Reading a nanobody interface with a DUF3168 protein, one mutant at a time

The target is a DUF3168 domain-containing protein from the Terrabacteria group, possibly just one domain of it, and the binder is a 113-residue nanobody.

Target: MYLEKLRNTLLSVVPKVFYATNEYDNEDNAEPPFIVFQEISKRASVFAEDKPVFYMSTIQITLVTKKKDPALETKLKTTLLKNGYTPQNLSEFRNEDGSINKIYEVRLEEI

Starting nanobody: QVQLVESGGGLVQPGRSLRLSCAASGYRIGFAFTAWYRQAPGKQRELVASIFLFGRRNYADSVKGRFTISRDNGKNTVYLQMNSLKPEDTAVYYCNVGVNYYWGQGTQVTVSS

In silico complex, binder last:
Amino acid sequence: MYLEKLRNTLLSVVPKVFYATNEYDNEDNAEPPFIVFQEISKRASVFAEDKPVFYMSTIQITLVTKKKDPALETKLKTTLLKNGYTPQNLSEFRNEDGSINKIYEVRLEEI
Amino acid sequence: QVQLVESGGGLVQPGRSLRLSCAASGYRIGFAFTAWYRQAPGKQRELVASIFLFGRRNYADSVKGRFTISRDNGKNTVYLQMNSLKPEDTAVYYCNVGVNYYWGQGTQVTVSS
């Protein structure tokens, strides 16, 4: 639910957006560009009567492109900002097939 | 509680093979970024291999063709197959899930005559 807005935001950047789960088939090889996102952690951020009321989720977002694509990276970052997210650059890796992983992190509060 | 437990290290002769395992609990690895790092005495920790969604892999130049990273999502475990081991592969090997987010305690690999 709270991730549906994020998923829809990412879909406005590229047509292929995946949530990383154990349900994906490793034998399929999606052609870039695509985005993968994943909740990496969730922690309580506000307590009432010693019980959690609000949670902070950390989501890692990976843009995969056939080669370095600064225009698409800018589009992703700008689109996230326009939709109320604050992406932080986390890392960048090249895969054996020459494709590029560009990894961002966003934090989400859930009311 | 998220735990990553590495196993499979040991002392081996040059030219032999080892298979490292990293079993995760408290977190479903899925197709998250997962990597093996190593740290030799007196050196900085370095990336050895990584695996991501759709079988996308990366290897350090020093291990290409000898090491293979793989993942078994049914067992929530990532592996590093290390073939043709050399003395320079001697290091503590660490499992990482989530781009520097979760780390294991490390497993020692020693390659010597």
């Amino acid at each position: 639910m709270y991730l549906e807005k994020l998923r829809n935001t990412l879909l406005s950047v590229v047509p292929k957006v995946f949530y990383a789960t154990n349900e994906y088939d490793n034998e399929d090889n999606a052609e870039p560009p695509f985005i993968v996102f994943q909740e990496i952690s969730k922690r309580a951020s506000v307590f009432a009567e010693d019980k959690p009321v609000f949670y902070m989720s950390t989501i890692q977002i990976t843009l995969v492109t056939k080669k370095k694509d600064p225009a698409l990276e800018t589009k992703l970052k700008t689109t996230l900002l326009k939709n109320g997210y604050t992406p932080q650059n986390l890392s960048e890796f090249r895969n054996e097939d020459g494709s590029i992983n560009k990894i961002y992190e966003v934090r989400l509060e859930e009311i | 509680q998220v735990q990553l437990v590495e196993s499979g290290g040991g002392l081996v002769q040059p030219g032999r093979s080892l298979r490292l395992s990293c079993a995760a609990s408290g977190y479903r690895i899925g197709f998250a970024f997962t990597a093996w790092y190593r740290q030799a005495p007196g050196k900085q920790r370095e990336l050895v291999a990584s695996i991501f969604l759709f079988g996308r892999r990366n290897y350090a130049d020093s291990v290409k063709g000898r090491f293979t990273i793989s993942r078994d999502n049914g067992k929530n475990t990532v592996y590093l197959q290390m073939n043709s081991l050399k003395p320079e592969d001697t290091a503590v090997y660490y499992c990482n899930v989530g781009v520097n987010y979760y780390w294991g305690q490390g497993t020692q690999v020693t390659v010597s005559s």

The structures are models, and every effect on binding is a computed judgement of the modelled interface, with nothing measured. Numbering runs sequentially along each chain, without an antibody scheme.

The starting design lies across the target's strands and nearby loops. CDR1 meets target T21, N22 and Q38 to I40, and also reaches F93. CDR2 covers target F18, Y24, F34, V36 and T62 and extends to the E96/D97 loop, while CDR3 sits by target I40, S41, Q60 and L90. Mutations always refer to the nanobody. Each mutant is built on and compared with the reference, meaning the best design so far.

1. F33Y adds a hydroxyl to a CDR1 ring that rests against target F93. The mutant should bind about as well as the reference, so F33 stays. Tyrosine keeps the F93 contact, and its hydroxyl finds no evident partner.

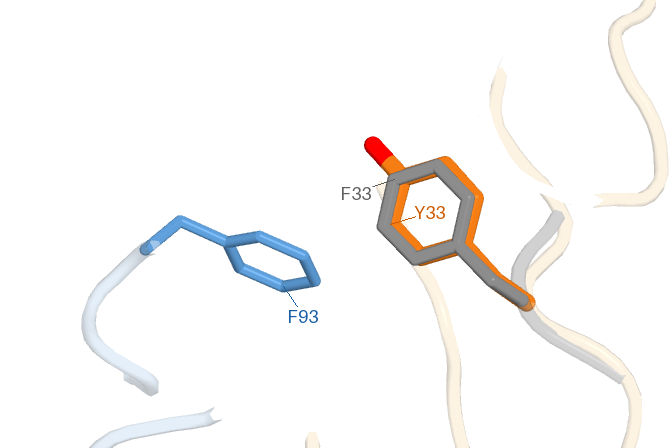
F33Y beside target F93, with the old side chain in gray, the new one in orange and target residues in blue. Here and below, any dashes link polar atoms that lie close in one sampled model; the text follows the consensus of the predictions, so the two can differ.

2. R56P replaces a CDR2 arginine that forms a salt bridge with target D97, hydrogen bonds to S99 and the A30 backbone, and lies against F34 and N95. This variant is predicted to bind less tightly and is dropped. The model cannot place it reliably. Proline probably lacks the reach for these partners, and may also distort the loop.

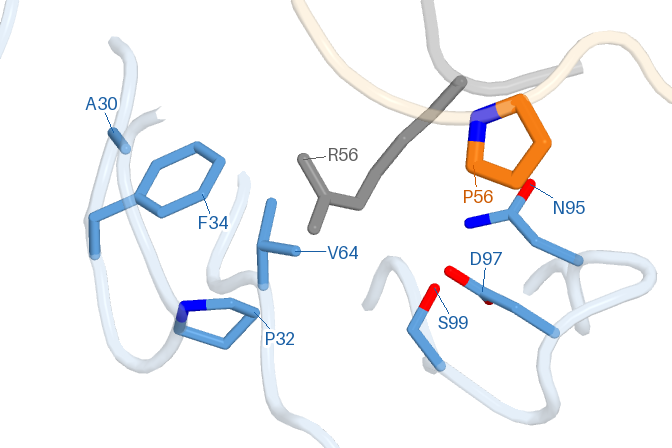
R56P with target A30, F34, N95, D97 and S99.

3. A32S changes a CDR1 alanine that only grazes target Q38. The computed binding call is unchanged, and alanine stays. Serine does hydrogen bond to Q38, but that may merely repay the cost of taking both groups away from water.

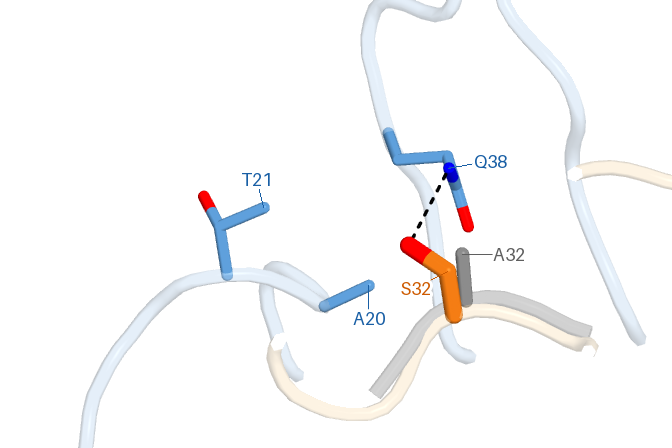
A32S with target A20, T21 and Q38.

4. R56F puts an aromatic ring in place of the arginine that links target A30, F34, N95, D97 and S99. It should bind about as strongly as the reference, which keeps R56. The ring contacts target F34, V64, N95 and D97, apparently making up for the lost polar bonds. Taken with proline, this suggests that filling the space matters more than charge.

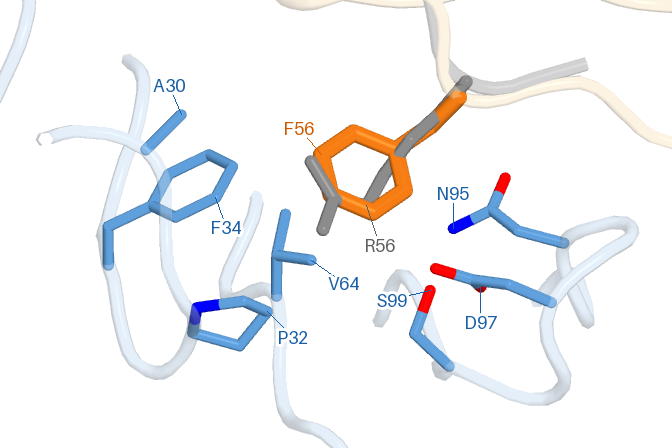
R56F with target F34, V64, N95 and D97.

5. F54V and Y101L come together. In CDR2, F54 touches target F18, F34 and the D28 to A30 stretch; in CDR3, Y101 touches target I40, S41 and T58 and hydrogen bonds to S41. The double mutant is predicted to bind far less tightly and is discarded. No dependable pose emerges. Losing two broad rings is a plausible cause, but their shares cannot be separated.

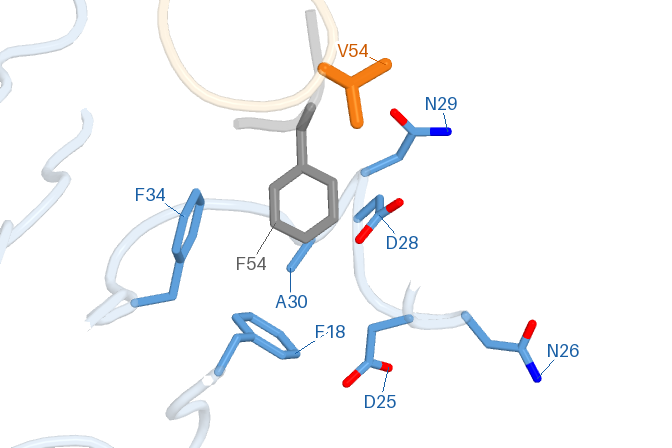
The F54V site with target F18, D28, N29, A30 and F34.

6. L53M alters a CDR2 leucine lying against target Y24 and V36. Predicted binding improves, and this becomes the reference. Methionine keeps both contacts and adds target F18, while binder F52 picks up target V64. A longer, unbranched side chain probably fits this hydrophobic patch more easily.

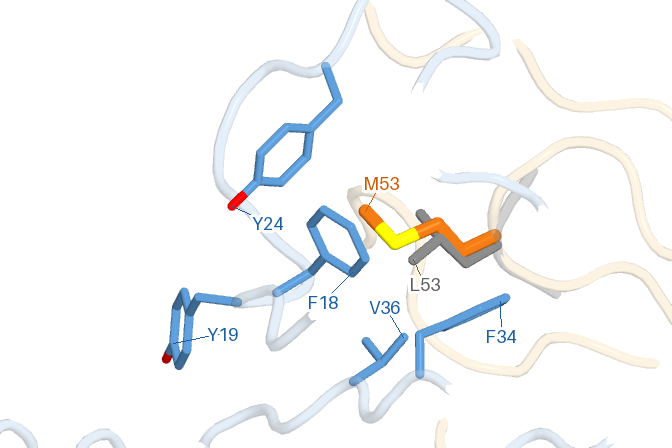
L53M with target F18, Y24 and V36.

7. F52N swaps a CDR2 ring that covers target V36, T62 and V64 for a small amide. The mutant should bind far more weakly than the reference, so F52 stays. Its position on the target becomes uncertain. Asparagine likely covers too little, and brings polar atoms to a largely nonpolar surface.

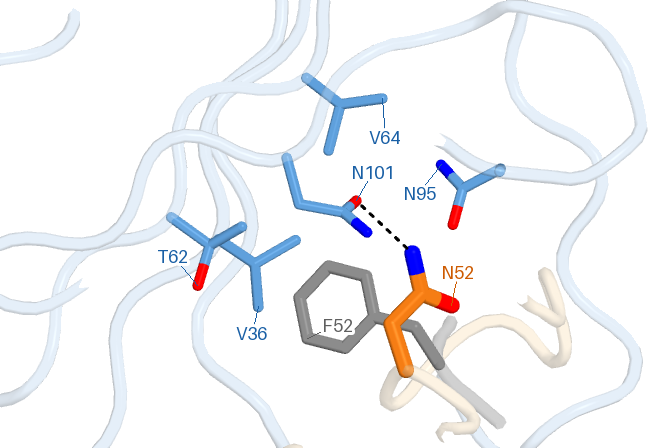
F52N with target V36, T62 and V64.

8. F52A cuts the same ring over target V36, T62 and V64 back to a methyl group. This variant is predicted to bind less tightly and is not kept. Alanine only brushes target N95 and N101, and binder M53 loses target F18 and Y24. Both replacements point to a need for bulk, and alanine's milder penalty may reflect having no amide to bury.

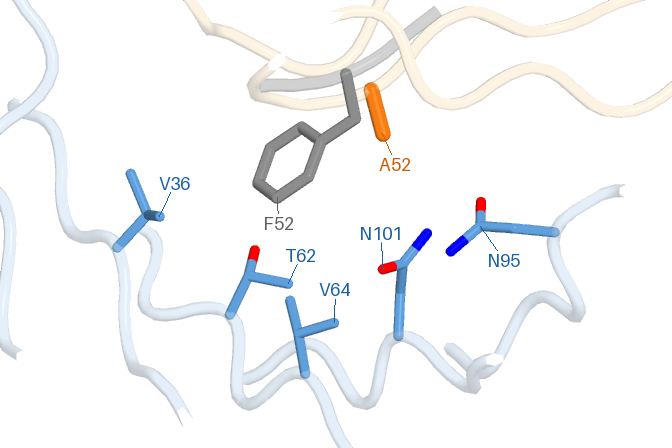
F52A with target V36, T62, V64, N95 and N101.

9. Y102K replaces a CDR3 tyrosine that leans on target I40 and hydrogen bonds to its backbone. The computed call is greatly weakened binding, so tyrosine stays. Lysine makes no lasting contact, and two other hydrogen bonds disappear: binder Y27 to the target E39 backbone, and binder Y101 to target S41. The ring probably helps seat both loops along this strand.

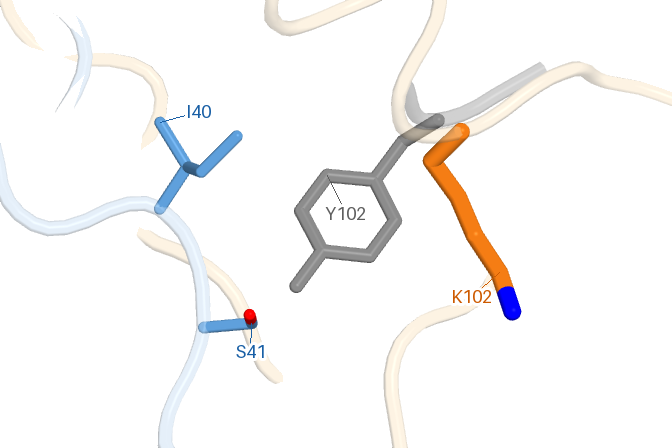
Y102K with target I40 and S41.

10. F54S changes, this time alone, the ring that sits against target F18, A30 and F34. The mutant should bind much more weakly and is set aside. The model finds no settled arrangement for it. Changing F54 is therefore enough to cause a large predicted loss, probably because a small side chain cannot span the two target phenylalanines.

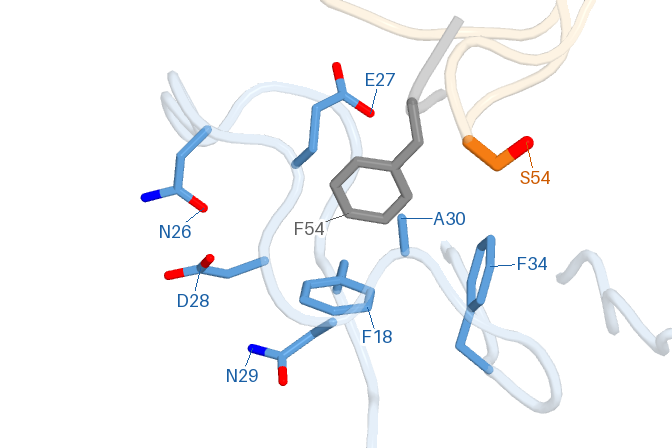
F54S laid onto the earlier design's pose, with target F18, A30 and F34.

11. N58S shortens a CDR2 asparagine that touches target R94. This variant is predicted to bind more tightly and becomes the reference. Serine hydrogen bonds to the R94 backbone, so the shorter side chain seems to put a polar group at a more suitable distance.

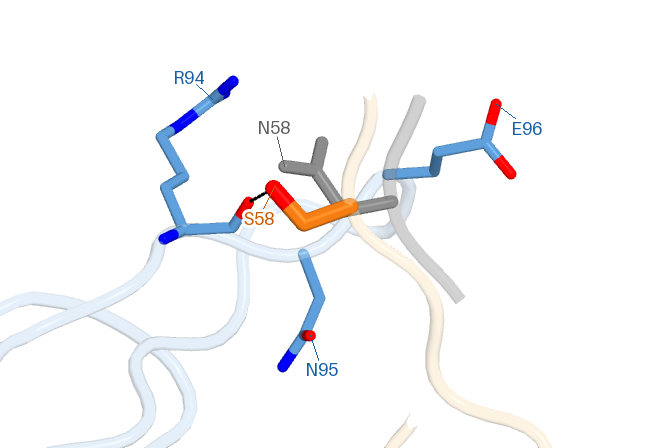
N58S with target R94, N95 and E96.

12. G30W puts a large ring on a CDR1 glycine that has only marginal contact with target T21. Predicted binding weakens, and glycine stays. Tryptophan reaches target T21, N22 and D25, so the contacts alone do not explain the loss. Strain in a loop shaped around glycine is one possibility.

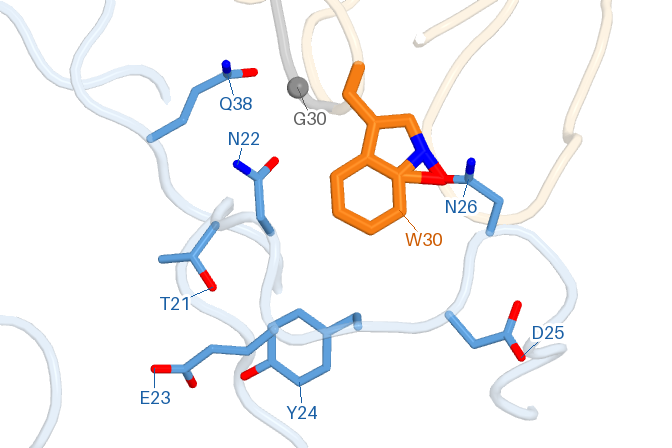
G30W with target T21, N22 and D25.

13. I29S and F33L change CDR1 together, where I29 skims target Q38 and F33 rests on target F93. The pair should bind more strongly than the reference, and both are carried forward. S29 makes a backbone-to-backbone hydrogen bond with target N22, and L33 retains F93. The loop appears to resettle: binder G30's backbone now bonds to target Q38, binder Y27 lets go of Q38, and binder F31 trades target A20 for I40. Binder M53 also exchanges target F18 for A20. Neither mutation can be credited alone.

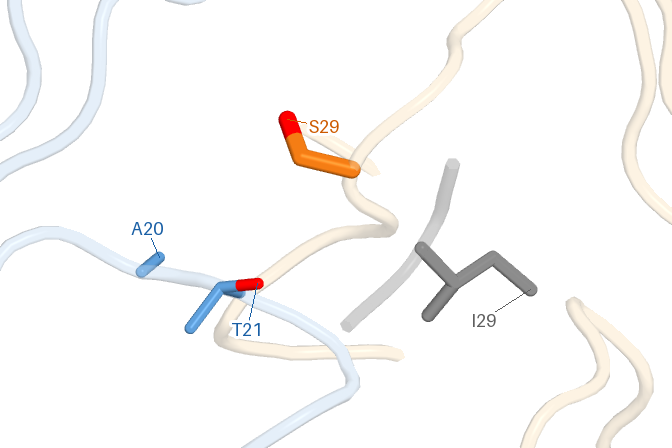
The I29S site with the old binder laid onto the new pose, near target A20 and T21.

14. R57K changes a CDR2 residue whose backbone hydrogen bonds to the backbone of target E96. The variant is predicted to bind about as tightly, and arginine stays. Lysine keeps the bond, as expected for a contact that does not use the side chain.

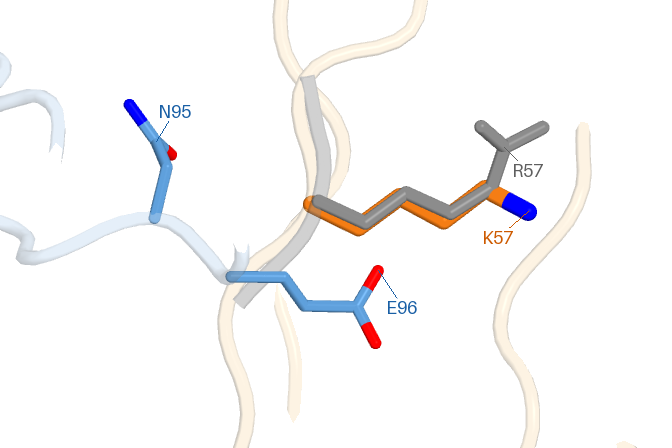
R57K with target N95 and E96.

15. G30W is made on the current reference, where the glycine backbone bonds to target Q38. Computed binding improves, making this the new reference. Tryptophan keeps that bond and spreads over target A20, T21, N22 and D25. Binder R28 gains a salt bridge to target E39, although binder S29 loses its bond to target N22. The same mutation hurt in mutant 12, so I29S and F33L together have probably repositioned the loop to accept the ring.

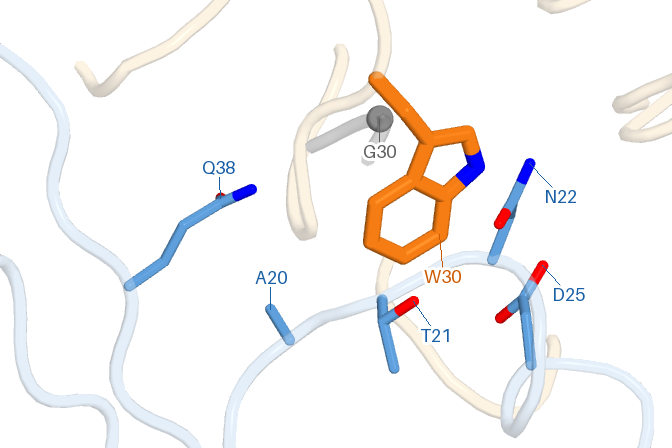
G30W with target A20, T21, N22, D25 and Q38.

16. R57K is tested with W30 present, the arginine still paired backbone to backbone with target E96. It should bind about as well as the reference, so R57 is retained. The bond again survives, suggesting that either basic side chain serves.

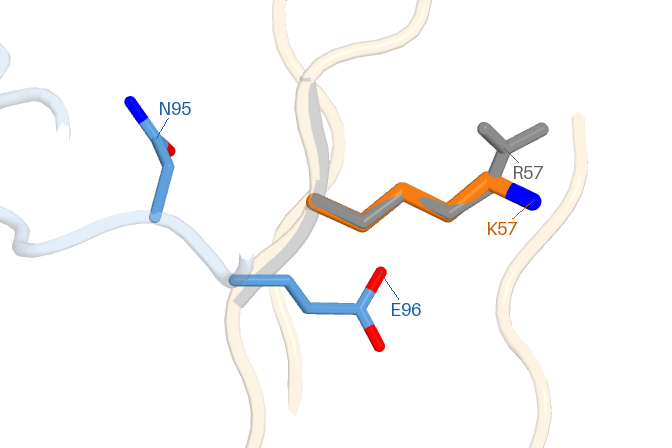
R57K beside target N95 and E96.

The best design overall is mutant 15, carrying I29S, G30W, F33L, L53M and N58S. It is predicted to bind far better than the start, and its interface is modelled with confidence.

Final nanobody: QVQLVESGGGLVQPGRSLRLSCAASGYRSWFALTAWYRQAPGKQRELVASIFMFGRRSYADSVKGRFTISRDNGKNTVYLQMNSLKPEDTAVYYCNVGVNYYWGQGTQVTVSS

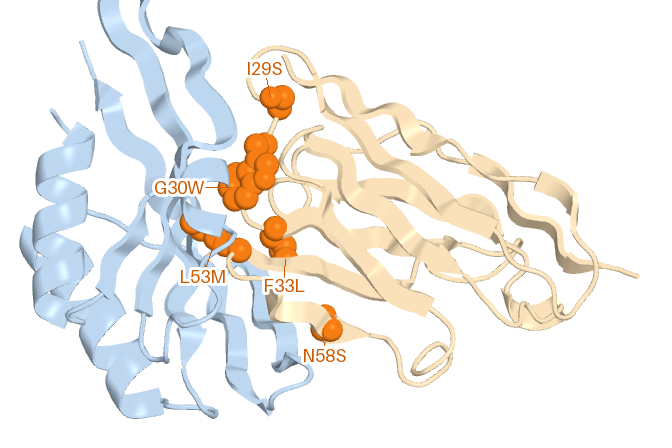
The whole final complex, with the target in pale blue, the binder in pale orange and the side chains that differ from the start as orange spheres.

So what does this target want? The predictions favor a bulky hydrophobic CDR2: binder F52 over target V36, T62 and V64, F54 against target F18 and F34, and a flexible M53 by target Y24 and V36. In CDR3 they favor Y102 against target I40. Binder position 56 takes a large side chain, arginine or phenylalanine, and 57 takes arginine or lysine. Serine is preferred to asparagine at 58, though its hydrogen bond is not evident in the final model.

In CDR1, the predictions favor W30 over target A20 to D25, but only alongside the S29/L33 pair. They argue against small or polar replacements at binder 52 and 54, proline at 56 and lysine at 102, and show no clear reward for an extra hydroxyl at 32 or 33.